# A nanobody against Fusobacterium thioredoxin

Target, thioredoxin from Fusobacterium: MSGVIHLNESSFSEDLLQNHEKVLINFWAEWCGPCKFVNHILEELAQEENLIICLINVDKNPKLMQKFQIETIPNVLLYSHGKLIEQVKKLDKLIMKEEIRKKILA

Starting binder, a 125-residue nanobody: QVQLVESGGGSVQAGGSLRLSCVASGDTFSISNMGWFRQAPGKEREGVAALYTGSSHAYYADSVKGRFTVSLDNAKNTVYLQMNSLKPEDTALYYCAALFDPDYVSLRPEDYDYWGQGTQVTVSA

Modelled complex:
């Protein structure tokens, strides 16, 4: 199953992370241009690969930001069967999509 | 090759206001974030507020939201921190810092490239 979900504090559950093979979470804000570029790339990946993309707006979801200990944005977390396997903070725009694809397929 | 000079610190009673200034000089063109940080005695340096220059958007630590405001005067290469409703727990050495990475936004001190010397703010009960 693949798709893009805009999560908030009322719709988030640990079951989402545990019940899917691959979940990517990106923390973002409306005013953050580089965050929106990452969202676009992840949306493209969701159309091409079997994964769930969760987008969390940090301005609207401070408790989720605290729960995941997010101090920078964009911030991409890769989960596999409920387990965090990768956190990507520094993203090279020129190769970002293929670097994330490699991590998904690894 | 950036120098940052803070000014405007001082002593004030709780509930009062101060405005800090940070003048940037040198190779300022590529600065992507201008941040304010503080360090209280015996504590680690923490992010207070910053400006993301790409969208001119100010962002804040939760502890200062609604009380502190960041603004920029491009003509003077100066970023300001307006501090209102000051509390004793705001007492700290305040630093201005610059981050040159346009690809993300941060209030973490370890991400910032250039630092000023700091200006002391003391808030008495």
């Amino acid at each position: 199953m693949s798709g893009v979900i805009h999560l908030n504090e009322s719709s988030f559950s640990e079951d989402l992370l545990q019940n899917h093979e691959k979940v990517l979470i990106n923390f973002w804000a409306e005013w953050c241009g580089p965050c929106k570029f990452v969202n676009h790339i992840l949306e493209e990946l969701a159309q091409e690969e079997n994964l769930i993309i969760c987008l969390i707006n940090v301005d609207k979801n401070p408790k989720l930001m605290q729960k995941f200990q997010i101090e920078t944005i964009p911030n991409v977390l890769l989960y596999s069967h409920g387990k965090l396997i990768e956190q990507v903070k520094k993203l090279d725009k020129l190769i970002m999509k293929e670097e994330i694809r490699k991590k998904i397929l690894a | 090759q950036v120098q940052l000079v803070e000014s405007g610190g001082g002593s004030v009673q709780a509930g009062g206001s101060l405005r800090l200034s940070c003048v940037a000089s040198g190779d300022t063109f590529s600065i992507s974030n201008m941040g304010w940080f503080r360090q209280a005695p015996g504590k680690e340096r923490e992010g207070v507020a910053a400006l993301y220059t790409g969208s001119s958007h100010a962002y804040y630590a939760d502890s200062v939201k609604g009380r502190f405001t960041v603004s920029l005067d491009n003509a003077k290469n100066t970023v300001y921190l307006q501090m209102n409703s000051l509390k004793p727990e705001d007492t700290a050495l305040y630093y201005c810092a610059a981050l040159f990475d346009p690809d993300y936004v941060s209030l973490r001190p370890e991400d910032y490239d250039y630092w000023g010397q700091g200006t002391q703010v003391t808030v008495s009960a």

The site centred on the target's Trp31, Cys32, Gly33 and Pro34 and the loop from Glu71 to Pro74. Around these lay Val58, Pro62, Met65, Gln66 and Lys93, with Lys89 and Lys90 nearby. The nanobody approached with two loops, CDR2 mainly against Trp31 and CDR3 along Glu71 to Ile73. Numbering is sequential along each chain and follows no antibody scheme.

Every structure and outcome here was computed, and none was measured. Each step made substitutions in the binder and compared the result with the template, the best design up to that point.

## CDR2 and CDR3 at the centre of the site

In step 1, introducing tyrosine 59 to serine with aspartate 111 to valine was predicted to lower binding sharply. Tyr59 in CDR2 had rested against the target's Trp31, while Asp111 in CDR3 only grazed Thr72. The variant had no reliable placement on the target. Serine offers little nonpolar surface to a tryptophan ring, a plausible cost, though the two substitutions were not separated.

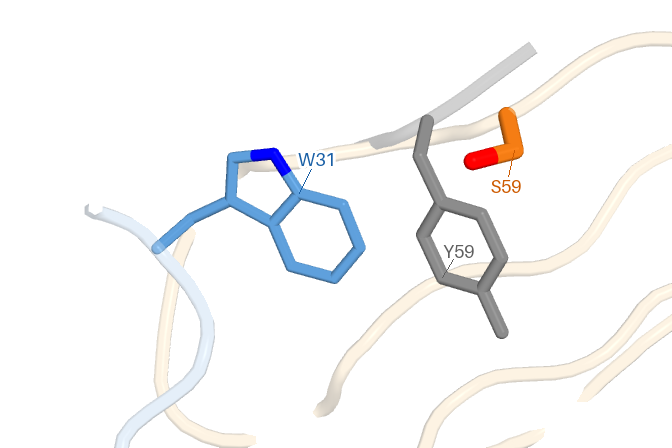
Tyrosine 59 to serine beside the target's Trp31, with the old side chain gray, the new one orange and target residues blue. In every panel, a dashed line is a polar contact in that particular model; some don't hold up in repeat predictions, and the text doesn't count them.

Carrying tyrosine 52 to glutamate and arginine 108 to alanine, the step 2 design was probably a far weaker binder than the template. Tyr52 had lain against the target's Trp31 and Pro34, and Arg108 against Glu71 and Thr72. Alanine removed a positive charge close to the target's Lys89, yet no convincing complex formed. Lost packing at either position may have outweighed that relief.

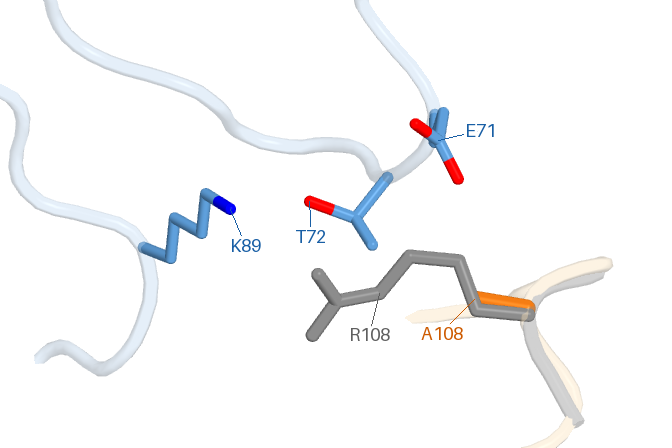
Arginine 108 to alanine, overlaid on the template's pose, near the target's Glu71, Thr72 and Lys89.

In step 3, changing serine 30 to arginine and leucine 99 to arginine seemed to hurt predicted binding badly. Neither position, in CDR1 and CDR3 respectively, had touched the target steadily, so contacts did not explain why the pose became uncertain. Two long, charged side chains may have disturbed the binder's own loops.

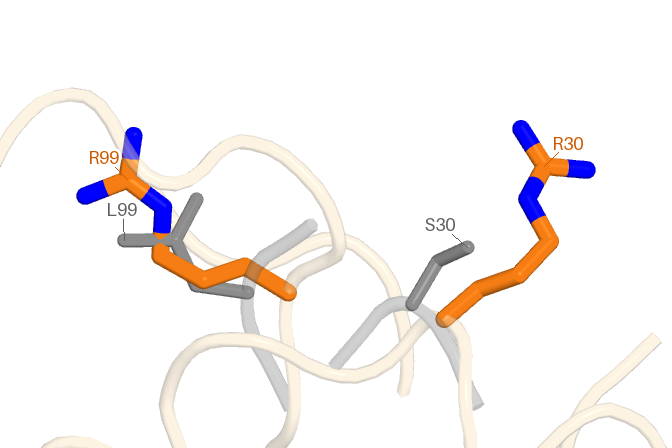
Serine 30 to arginine and leucine 99 to arginine, overlaid on the template's pose, with no target residue close enough to draw.

Introducing serine 106 to glutamate alone, in step 4, was expected to lower binding greatly. Ser106 in CDR3 had sat against the target's Thr72, and the variant could not be placed with confidence. The spot may have had room only for a small side chain, and an acid near the target's Glu71 could have added repulsion.

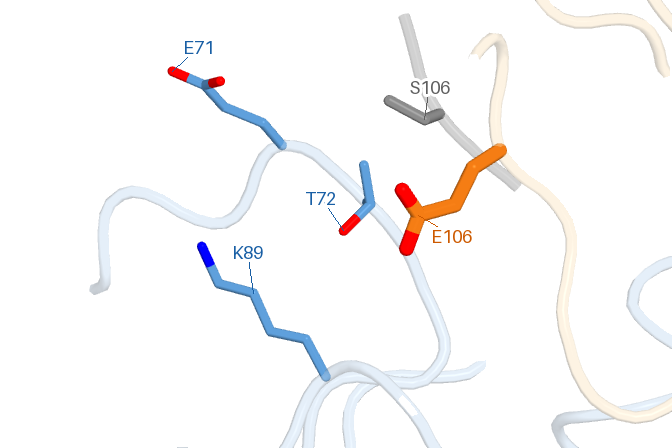
Serine 106 to glutamate near the target's Glu71, Thr72 and Lys89.

With proline 102 to leucine and tyrosine 104 to leucine, step 5 probably gave a much weaker binder. Pro102 had only brushed the target's Pro34, whereas Tyr104 had packed against Thr72 and Lys90. No dependable pose remained. Proline restricts the backbone and may have shaped CDR3, but this pair alone could not assign the blame.

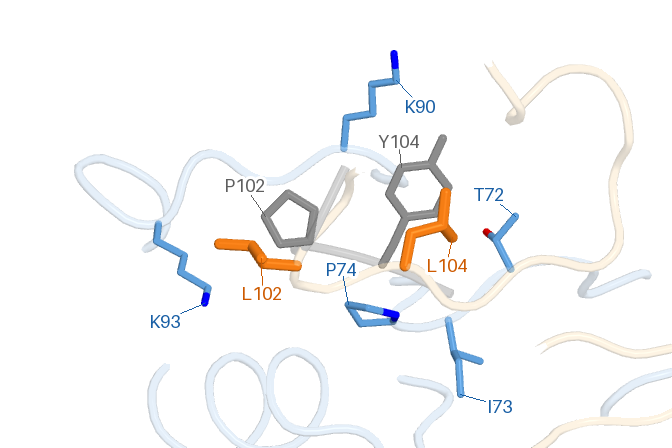
Proline 102 to leucine and tyrosine 104 to leucine, overlaid on the template's pose, near the target's Thr72, Pro74, Lys90 and Lys93.

In step 6, the change of serine 55 to valine and histidine 57 to isoleucine appeared very harmful to predicted binding. In CDR2, Ser55 had hydrogen-bonded to the backbone of the target's Trp31, and His57 had both hydrogen-bonded to that residue and packed against it. The variant found no clear position. Both replacements were branched hydrocarbons, and losing either the small hydroxyl or the flat ring could have mattered.

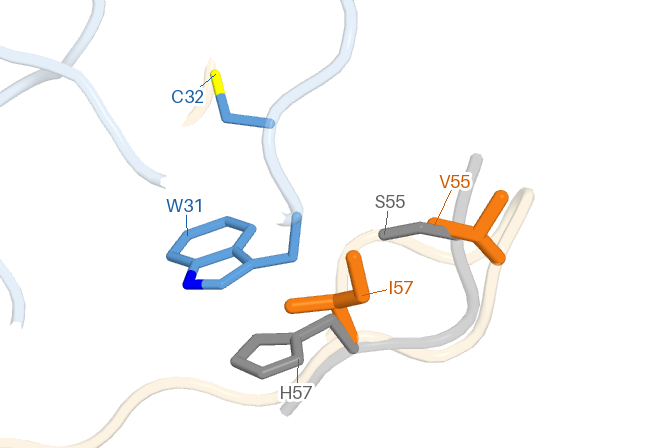
Serine 55 to valine and histidine 57 to isoleucine, overlaid on the template's pose, beside the target's Trp31 and Cys32.

## CDR1 and the contact loops

In step 7, introducing threonine 28 to isoleucine with methionine 34 to isoleucine was predicted to raise binding. Neither CDR1 position held a steady target contact before or after, but the binder's Tyr59 gained packing against the target's Met65. The effect was presumably indirect, perhaps through how the loops were supported, and could not be credited to either substitution alone. This design became the template.

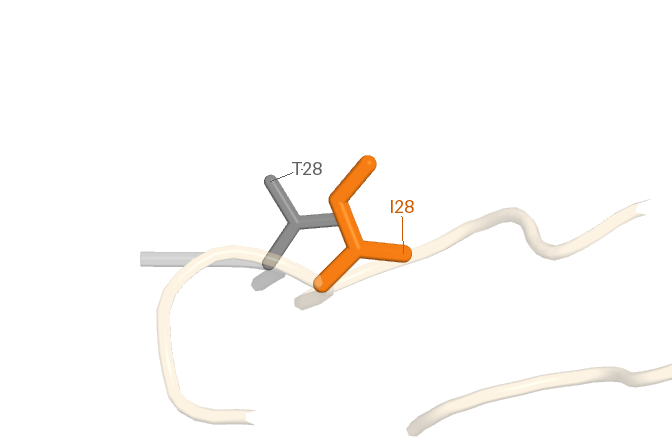
Threonine 28 to isoleucine, with no target residue close enough to draw.

Carrying tyrosine 104 to tryptophan and valine 105 to isoleucine, the step 8 design was likely a far weaker binder than the new template. Tyr104 had leaned on the target's Thr72 and Lys90. Val105 had packed against Trp31 and Ile73, its backbone hydrogen-bonded to that of Ile73. The variant lacked a credible pose. Both substitutions added bulk, which may have pushed the paired backbones apart.

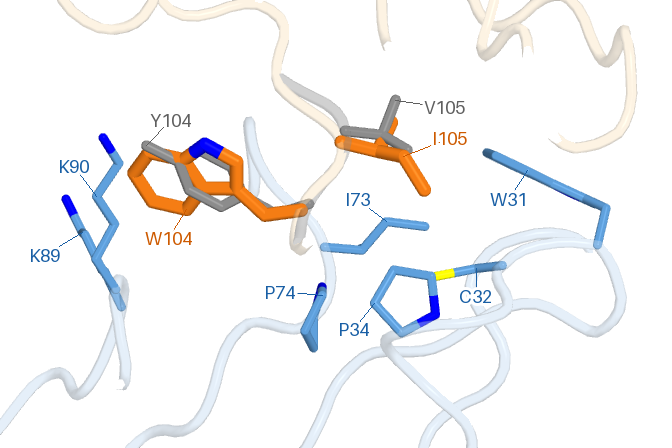
Tyrosine 104 to tryptophan and valine 105 to isoleucine near the target's Trp31, Pro34, Ile73 and Lys90.

In step 9, the serine 55 to lysine change seemed to hurt modelled binding severely. The template's Ser55 hydrogen-bonded to the backbone of the target's Trp31, while the lysine variant gave no trustworthy complex. Lysine can donate hydrogen bonds too, but from the end of a long, flexible chain. This lone substitution suggested that the position suited a short side chain.

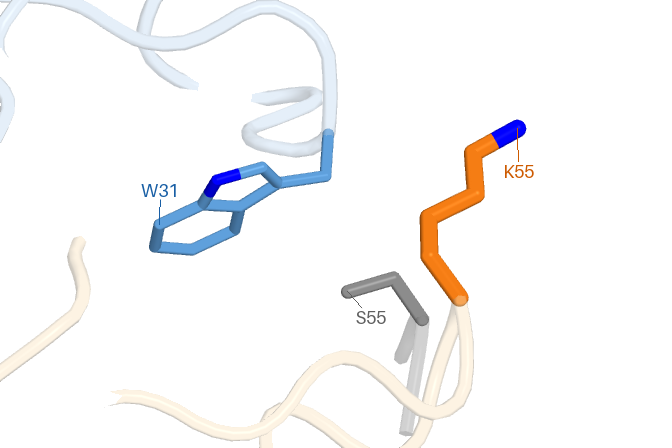
Serine 55 to lysine beside the target's Trp31.

Introducing tyrosine 52 to valine and serine 106 to tyrosine in step 10 was predicted to lower binding steeply, and left the pose unresolved. Valine was probably too short to span the target's Trp31 and Pro34 as Tyr52 had. Tyrosine, in turn, put a large ring where little Ser106 had met Thr72. Either could have been enough.

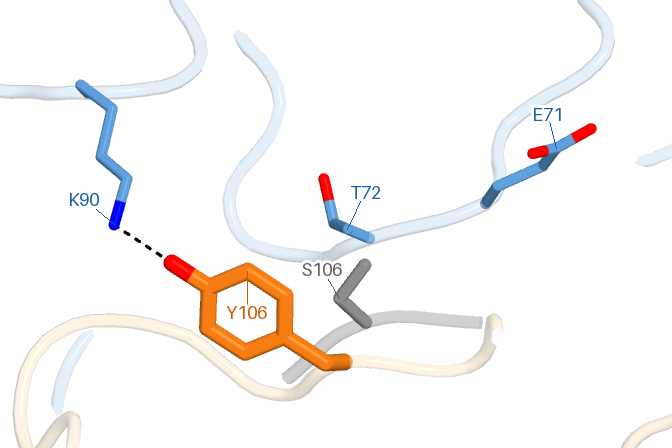
Serine 106 to tyrosine near the target's Glu71, Thr72 and Lys90.

## The lysine edge and the Trp31 face

Carrying aspartate 101 to asparagine and tyrosine 104 to leucine, the step 11 design was probably a stronger binder than the template, and replaced it. Asp101 had formed a salt bridge with the target's Lys90, whereas Asn101 made no steady contact. Leu104 kept the tyrosine's packing on Thr72 but let go of Lys90. The binder's Tyr59 also lost Met65, and its Leu107 lost a backbone hydrogen bond to Glu71.

These losses did not explain the gain, though they implied that Lys90 was dispensable. Since Leu104 was tolerated here, replacing Pro102 became the likelier problem in step 5, although the designs also differed elsewhere.

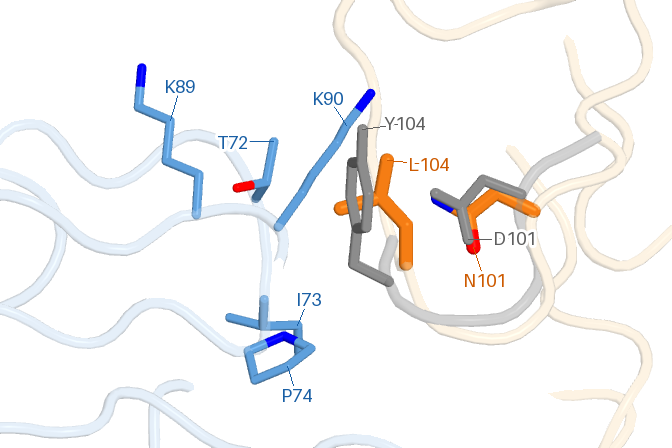
Aspartate 101 to asparagine and tyrosine 104 to leucine near the target's Thr72, Lys89 and Lys90.

In step 12, changing serine 55 to leucine and aspartate 103 to glutamine appeared to hurt predicted binding heavily. Ser55 had bonded to the target's Trp31 backbone, and Asp103 had packed against Lys93 in a salt bridge. The variant did not settle convincingly on the site. Glutamine removed the charge, but Ser55 had already proved sensitive, so the salt bridge's value stayed open.

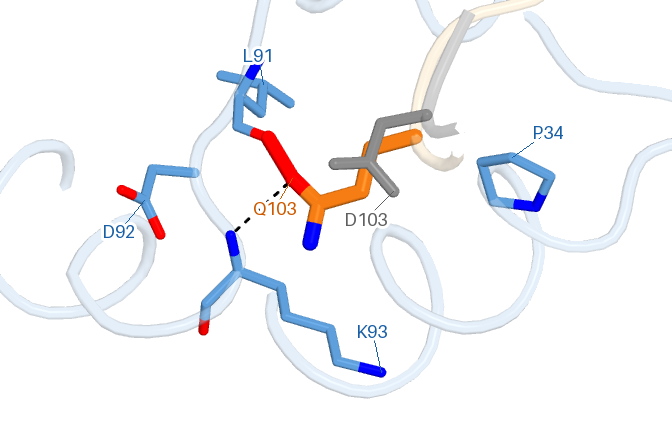
Aspartate 103 to glutamine near the target's Pro34, Asp92 and Lys93.

Introducing histidine 57 to lysine in step 13 was expected to lower binding drastically. His57 had met the target's Trp31 through packing and a hydrogen bond, and without it the placement was unreliable. Lysine, like isoleucine earlier, lacks a flat ring, which suggested that the shape of histidine suited the tryptophan.

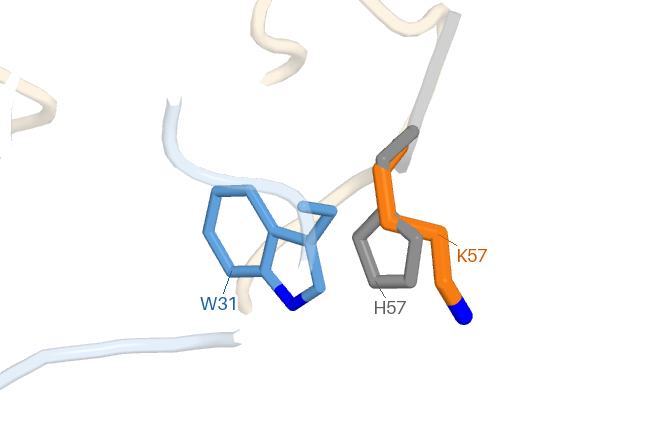
Histidine 57 to lysine beside the target's Trp31.

With tyrosine 52 to phenylalanine and proline 102 to serine, step 14 probably produced a much weaker binder than the template. Phenylalanine kept the ring that had covered the target's Trp31 and Pro34, yet no firm pose emerged. Pro102 had scarcely touched Pro34, so its loss may again have mattered through loop shape. A role for the tyrosine hydroxyl could not be excluded.

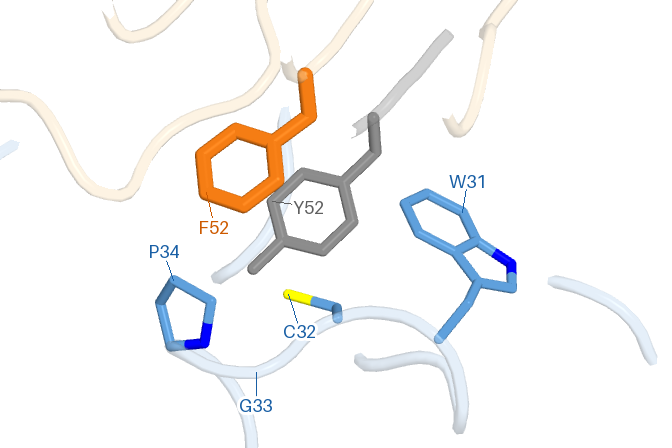
Tyrosine 52 to phenylalanine beside the target's Trp31, Cys32, Gly33 and Pro34.

## The Glu71 loop and the Met65 patch

In step 15, the change of leucine 104 to valine and serine 106 to asparagine seemed to hurt computed binding greatly. Both original residues had packed against the target's Thr72, and the variant's position was uncertain. Valine may have reached too little of that surface, while asparagine, like the other replacements for Ser106, may have been too large.

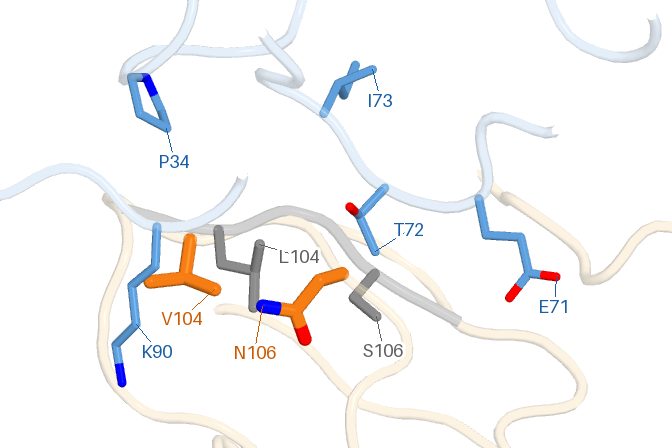
Leucine 104 to valine and serine 106 to asparagine near the target's Glu71, Thr72, Ile73 and Lys90.

In step 16, introducing tyrosine 59 to isoleucine was predicted to raise binding, and the design became the template. Tyr59 had touched only the target's Trp31, but Ile59 packed against Trp31, Met65 and Ile73. A compact, branched hydrocarbon apparently fitted this nonpolar patch better than a long ring, while offering the surface that serine had lacked.

The binder's framework residue Asp62 gained packing and a hydrogen bond with the target's Gln66, and Leu107 recovered its backbone bond to Glu71. Meanwhile His57 lost its hydrogen bond to Trp31 and Ser106 its contact with Thr72, so neither interaction appeared essential.

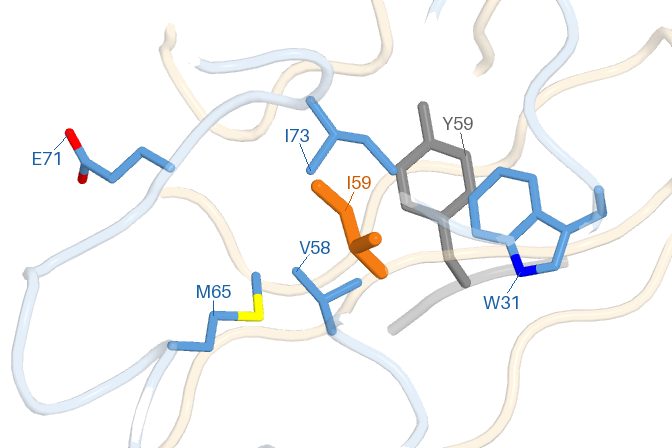
Tyrosine 59 to isoleucine among the target's Trp31, Val58, Met65, Glu71 and Ile73.

Carrying leucine 107 to isoleucine, the step 17 design was probably a weaker binder than the template. Either residue at this CDR3 position packed against the target's Glu71 and bonded to its backbone, and the binder's Ser106 even regained Thr72. Contacts therefore did not account for the decline. Branching closer to the backbone may have strained the loop.

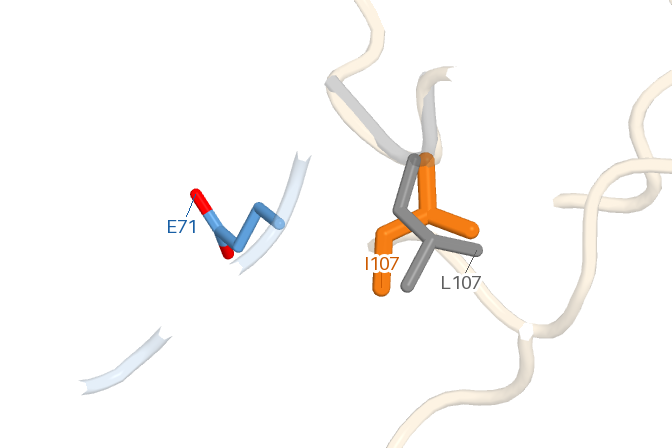
Leucine 107 to isoleucine beside the target's Glu71.

## The design and its site

The best design overall came from step 16 and carried Ile28, Ile34, Ile59, Asn101 and Leu104. It was predicted to bind far better than the starting nanobody, although its modelled interface was only moderately confident.

Its sequence: QVQLVESGGGSVQAGGSLRLSCVASGDIFSISNIGWFRQAPGKEREGVAALYTGSSHAIYADSVKGRFTVSLDNAKNTVYLQMNSLKPEDTALYYCAALFNPDLVSLRPEDYDYWGQGTQVTVSA

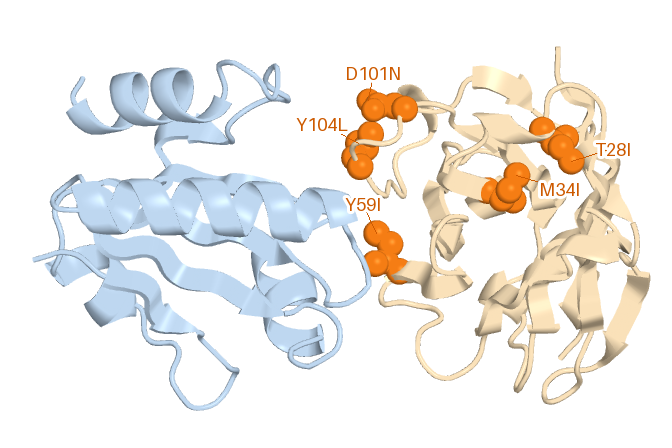
The whole final complex, with the target pale blue, the binder pale orange and side chains that differ from the start as orange spheres.

The predictions favored a binder that surrounded the target's Trp31 with rings and compact nonpolar side chains. Tyr52 covered Trp31 and Pro34, His57 added a second ring, Ile59 joined Trp31 to Met65 and Ile73, and Val105 packed against Trp31 and Ile73. Along the target's Glu71 to Ile73 loop, they favored backbone hydrogen bonds from Val105 and Leu107, with Leu104 against Thr72 and the long Arg108 across Glu71 and Thr72. The binder's Asp62 supplied a polar partner for Gln66, whereas a salt bridge to Lys90 was unnecessary.

They also favored keeping small serines at binder positions 55 and 106, even though neither held a steady contact in the best design. Lysine at 55 or 57, glutamate at 106 and isoleucine at 107 were each disfavored on their own. On the weaker evidence of paired substitutions, the predictions argued against replacing Pro102 or Tyr52, enlarging 104 and 105 together, or placing arginines at 30 and 99.